The target was a DUF960 family protein from Turicibacter sanguinis.

Target sequence: MKRYLTSGVNEKVPIQIQLFCWNEYDKCNQNQESDYLHIFRIEAIQEVVGYKLNIIHEQEQPLYSCSHQINWNSLIDVDKIYIIKQDDYEIMLLAEEY

Starting antibody Fv, numbered sequentially along each chain: VH: EVQLQESGPSLVKPSQTLSLTCSVTGDTISVGNWSWIRKFPGNKLEYMGYINSSGRIYYHPSLKSRISITRDTSKNQYYLQLNSVTTEDTATYYCASNSIGVWGAGTTVTVSS VL: DIVLTQSPATLSVTPGDSVSLSCRASQSIFKTLHWYQQKSHESPRLLIKYAKTLESGIPSRFSGSGSGTDFTLSINSVETEDFGMYFCQQSLLYPLTFGGGTKLEIK

All structures and binding effects here were computed, and would need confirming by experiment.

The VL F30M and VL Y50W substitutions were predicted to compromise affinity severely. In the starting design, the first reference, VL Phe30 rested against target Ile84 and Tyr98, and VL Tyr50 against target Glu96 and Glu97. The mutant could not be placed reliably, so the effects of removing one ring and enlarging another remained unresolved.

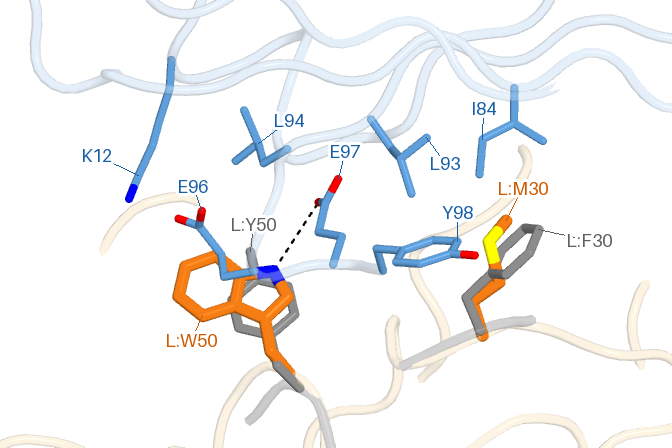
VL F30M and Y50W near target Ile84, Glu96, Glu97 and Tyr98, with old side chains gray, new ones orange and target residues blue. Dashes in these pictures mark polar contacts in a single prediction; the discussion ignores those that don't recur across predictions.

VL F30L with VL L93R was expected to weaken the complex greatly. VL Leu93 had lain against target Tyr4. Adding charge there while shrinking VL Phe30 may have disturbed two hydrophobic contacts, though no dependable structure emerged to show it.

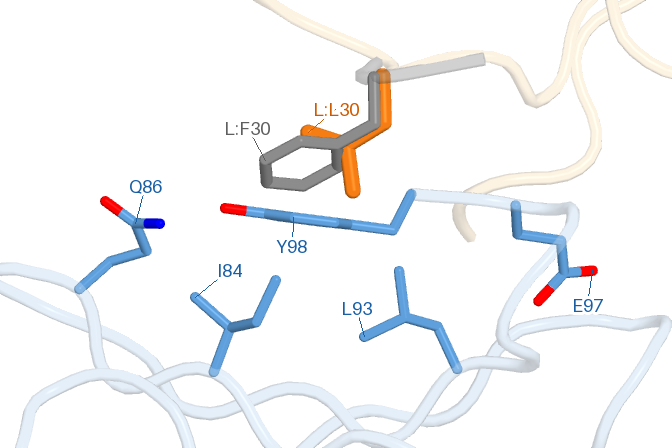
VL F30L near target Ile84 and Tyr98.

Binding was modelled for VH Y50H with VH S99D, and the pair hurt it. VH Tyr50 had hydrogen-bonded to target Asn10, which the shorter histidine only grazed. VH Ser99 had hydrogen-bonded to target Glu11, whereas aspartate set a negative charge beside that acid, probably repelling it.

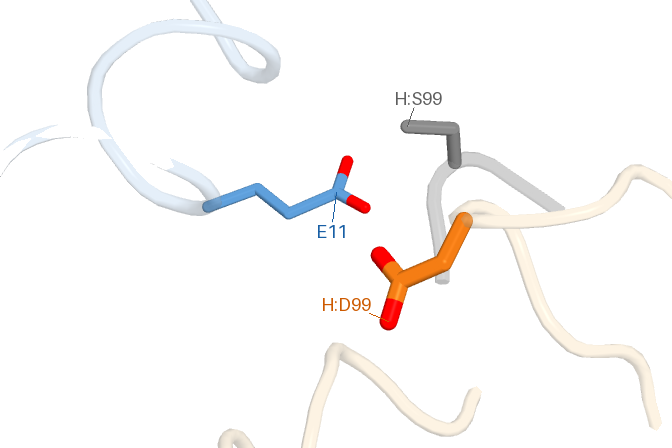
VH S99D beside target Glu11.

With VL Y50I and VL L96W, predicted binding improved. Isoleucine kept the contacts with target Glu96 and Glu97, while tryptophan's broad ring settled against target Ser7, which leucine had hardly reached. Nearby hydrogen bonds shifted: VH Asn33 replaced VL Tyr94 as a partner of target Asn10, and VH Ser99 traded a bond to target Glu11 for packing. Filling the space beside target Ser7 plausibly helped, though neither substitution was tested alone. Both entered the reference.

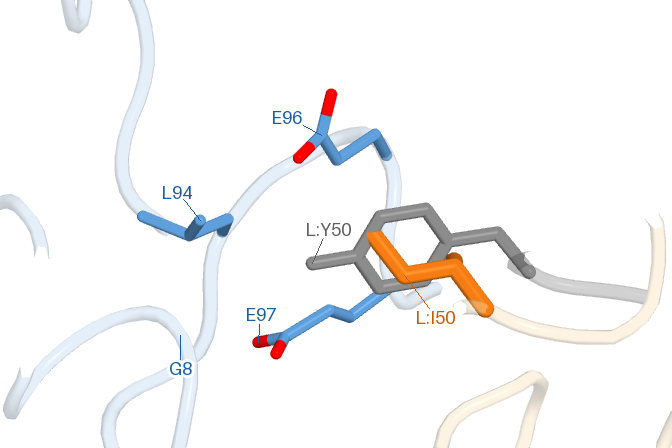
VL Y50I near target Glu96 and Glu97.

The VH N98T and VL L92I substitutions sharply reduced computed affinity. Threonine hydrogen-bonded to target Glu11, which asparagine had only brushed, and isoleucine preserved the contact with target Ile91. VL Ser91 lost its packing against target Ser7, but the contacts did not explain so large a drop.

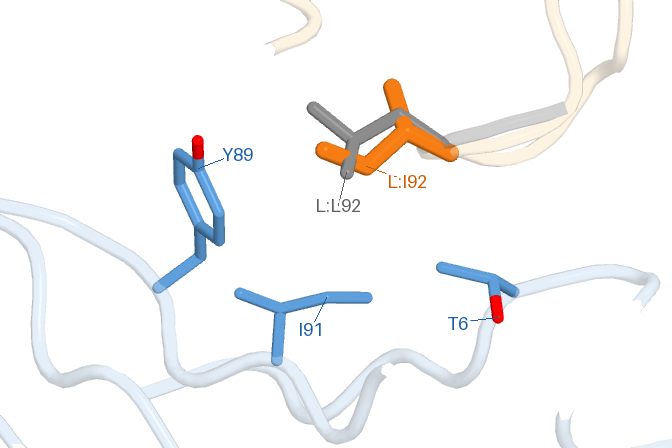
VL L92I near target Thr6, Tyr89 and Ile91.

VH N33Y was expected to strengthen the complex. Asparagine had touched and hydrogen-bonded to target Asn10, whereas tyrosine lay across target Ser7, Asn10 and Glu11. Covering more of this helical surface apparently outweighed losing that bond, along with VL Ser91's backbone bond and packing with target Ser7. The mutant became the reference.

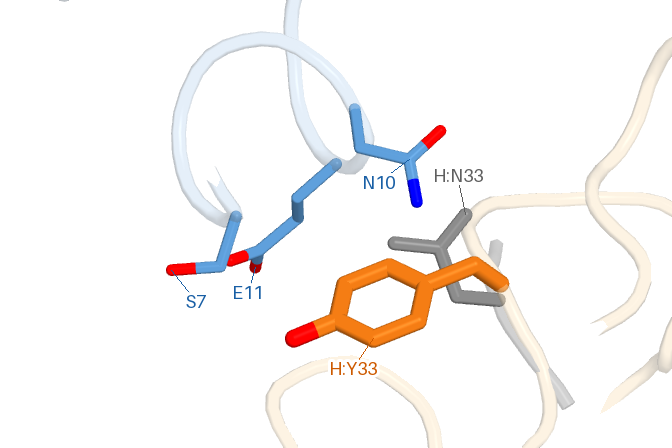
VH N33Y beside target Ser7, Asn10 and Glu11.

Next came VL S91Y, which badly hurt modelled binding. Serine had hydrogen-bonded to target Ser7. Tyrosine touched target Thr6, Ser7 and Glu97 and hydrogen-bonded to the last, but VL Thr32 lost contact with that glutamate. Despite its extra contacts, the ring may have crowded a spot suited to a small residue.

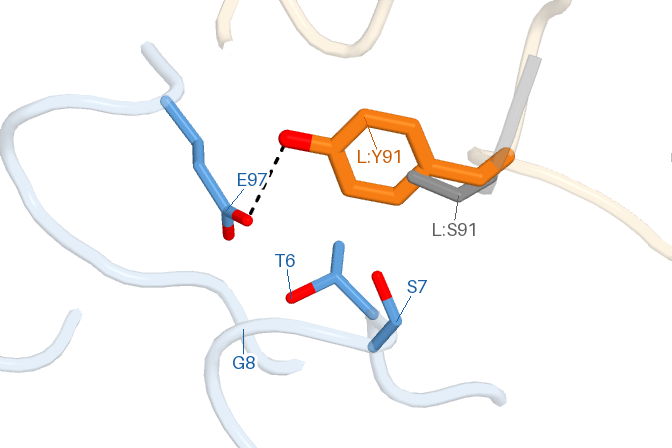
VL S91Y among target Thr6, Ser7, Gly8 and Glu97.

For VH I100L with VL Y94W, predicted binding improved. Neither residue at VH 100 touched the target consistently. Tryptophan met target Tyr4 as tyrosine had, perhaps benefiting from its larger aromatic face, and VL Ser91 regained its backbone bond to target Ser7. Their contributions could not be separated, and both substitutions joined the reference.

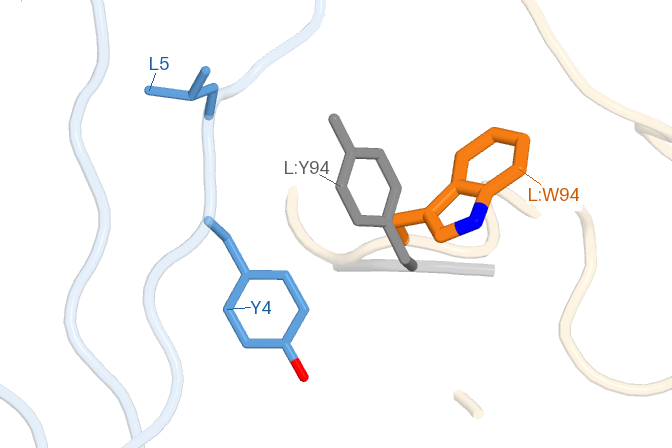
VL Y94W near target Tyr4 and Leu5.

The VL F30S and VL S91T substitutions deeply compromised predicted affinity, leaving no trustworthy model of the complex. Serine removed the ring that had met target Ile84 and Tyr98, while threonine added a methyl group where VL Ser91 had fitted against target Ser7. Either could have been costly.

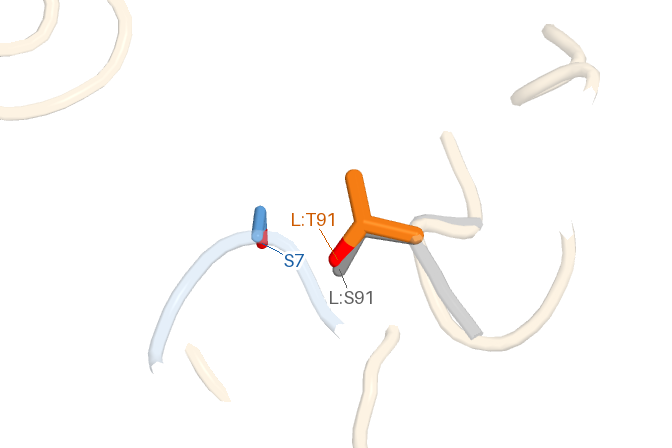
VL S91T beside target Ser7, with the mutant laid onto the reference's pose.

VH N98A with VL K31N was expected to weaken the complex substantially. VH Asn98 had touched target Glu11, and VL Lys31 had lain along target Glu97 and Tyr98, bonding backbone to backbone with the former. Shorter side chains may have sacrificed that packing, but the mutant's placement was too uncertain to tell.

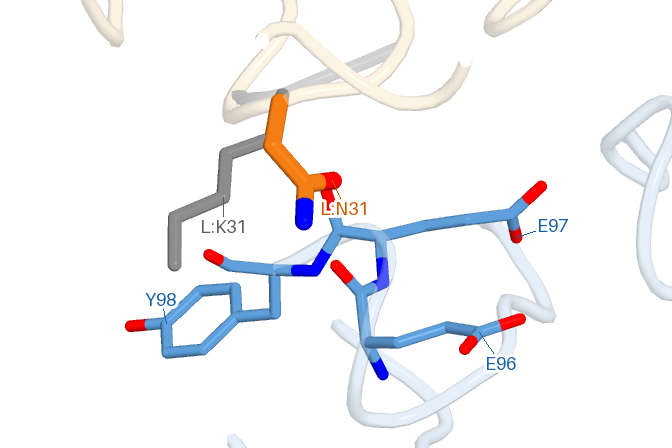
VL K31N near target Glu96, Glu97 and Tyr98, with the mutant laid onto the reference's pose.

Binding was computed for VL F30Y with VL W96T, which hurt it severely and yielded no reliable structure. Tyrosine added a hydroxyl to the ring beside target Ile84 and Tyr98, a possible burden if buried. Threonine was probably too small to replace tryptophan against target Thr6 and Ser7.

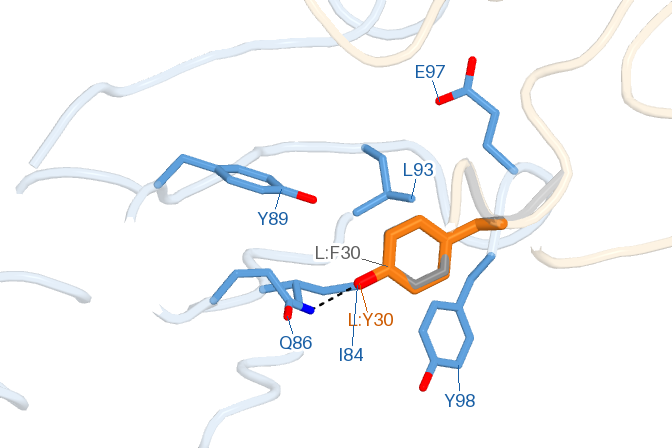
VL F30Y near target Ile84, Gln86 and Tyr98.

With VH Y33E and VH N52S, modelled binding suffered greatly. Glutamate touched only target Asn10, abandoning the ring's contacts with target Ser7 and Glu11, and may have been repelled by the latter. Serine touched target Asn10 without the hydrogen bond VH Asn52 had made. A new bond from VH Ser53 to the target backbone evidently could not compensate.

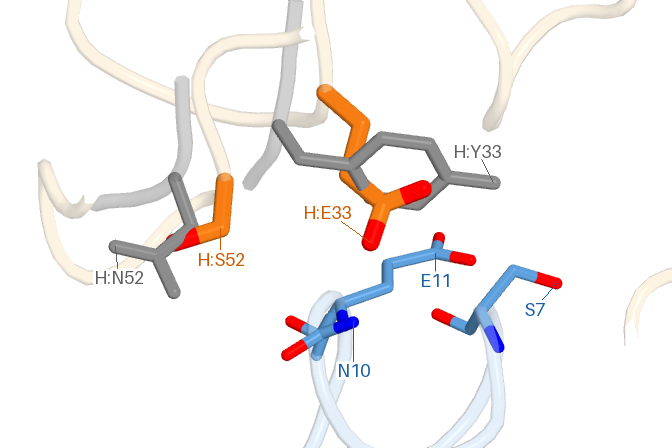
VH Y33E and N52S near target Ser7, Asn10 and Glu11.

The VL K31R and VL L93F substitutions cut predicted affinity steeply. Both kept their predecessors' contacts, with arginine adding a hydrogen bond to the backbone of target Tyr98 and phenylalanine reaching target Ile91. However, VH Tyr33 lost contact with target Ser7. The added bulk may have shifted the fit, though the contacts left the size of the loss unexplained.

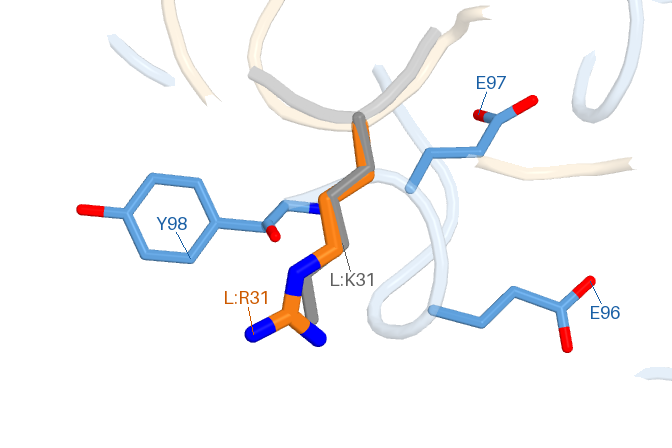
VL K31R near target Glu96, Glu97 and Tyr98.

VL F30I was expected to weaken the complex. Isoleucine still met target Tyr98 but no longer reached target Ile84, while VL Lys31 gained a bond to the target backbone. This lone substitution suggested that phenylalanine's reach and shape mattered beyond simple hydrophobicity.

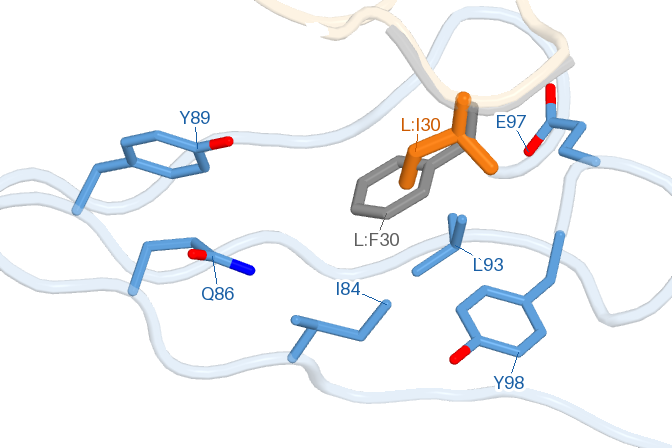
VL F30I near target Ile84 and Tyr98.

Binding was modelled for VH S54L with VL H34T, which impaired it. Leucine touched target Ile15 just as serine had, and threonine lost histidine's faint contact with target Ser7. These small differences offered no clear explanation.

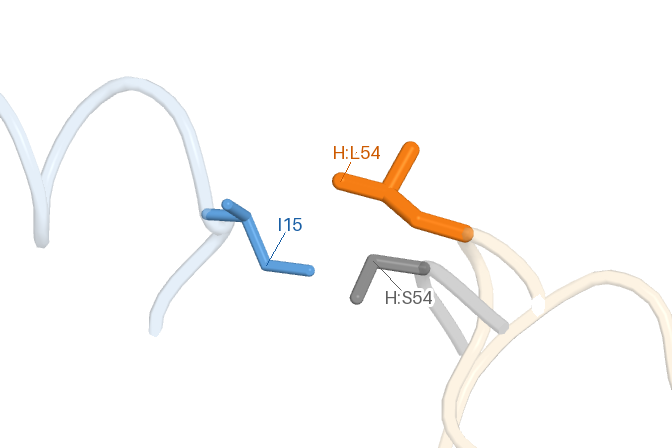
VH S54L beside target Ile15.

As for VH Y50T with VL I50Y, predicted binding suffered heavily, and the complex could not be modelled with confidence. Threonine was probably too short to reproduce VH Tyr50's packing and hydrogen bond with target Asn10. Restoring the original VL tyrosine beside target Glu96 and Glu97 may also have contributed.

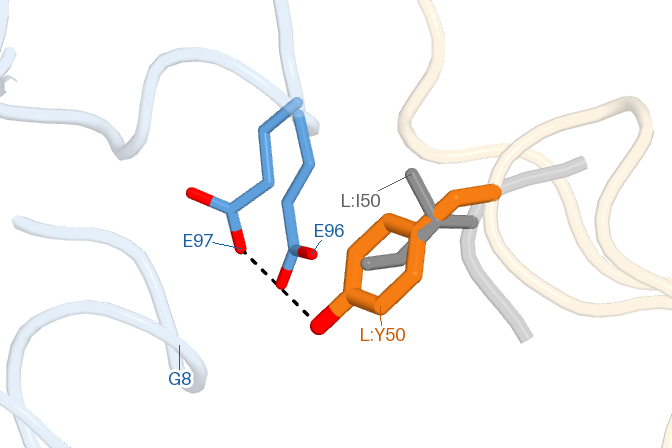
VL I50Y near target Gly8, Glu96 and Glu97.

The best design was therefore the eighth mutant, carrying VH N33Y and I100L with VL Y50I, Y94W and L96W. It was predicted to bind far better than the start, with a confidently modelled interface.

Final sequence: VH: EVQLQESGPSLVKPSQTLSLTCSVTGDTISVGYWSWIRKFPGNKLEYMGYINSSGRIYYHPSLKSRISITRDTSKNQYYLQLNSVTTEDTATYYCASNSLGVWGAGTTVTVSS VL: DIVLTQSPATLSVTPGDSVSLSCRASQSIFKTLHWYQQKSHESPRLLIKIAKTLESGIPSRFSGSGSGTDFTLSINSVETEDFGMYFCQQSLLWPWTFGGGTKLEIK

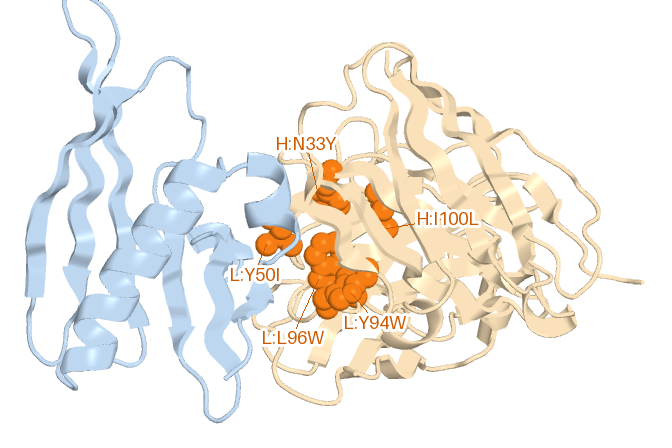
The final complex, with the target pale blue, the binder pale orange and side chains that differ from the start as orange spheres.

Overall, the predictions favored broad aromatic side chains around the target's helical Ser7, Asn10 and Glu11. Tyrosine at VH 33 had the clearest support, alongside tryptophan at VL 96, with VH Tyr50 and Asn52 supplying hydrogen bonds to target Asn10. At VL 91 they favored a small serine able to bond to target Ser7.

At the target's C-terminal end, the preferred arrangement had VL Phe30 bridging target Ile84 and Tyr98, VL Lys31 pairing backbones with target Glu97, and VL Ile50 against target Glu96 and Glu97. Hydrophobic VL Leu92, Leu93 and Trp94 covered the target's strand residues Tyr4, Tyr89 and Ile91.

The predictions argued against replacing VL Phe30 or enlarging VL Ser91. Paired substitutions also cautioned, less directly, against acids near target Glu11, shorter residues at VH 50 and bulkier ones at VL 93. Extra contacts alone did not reliably improve predicted binding.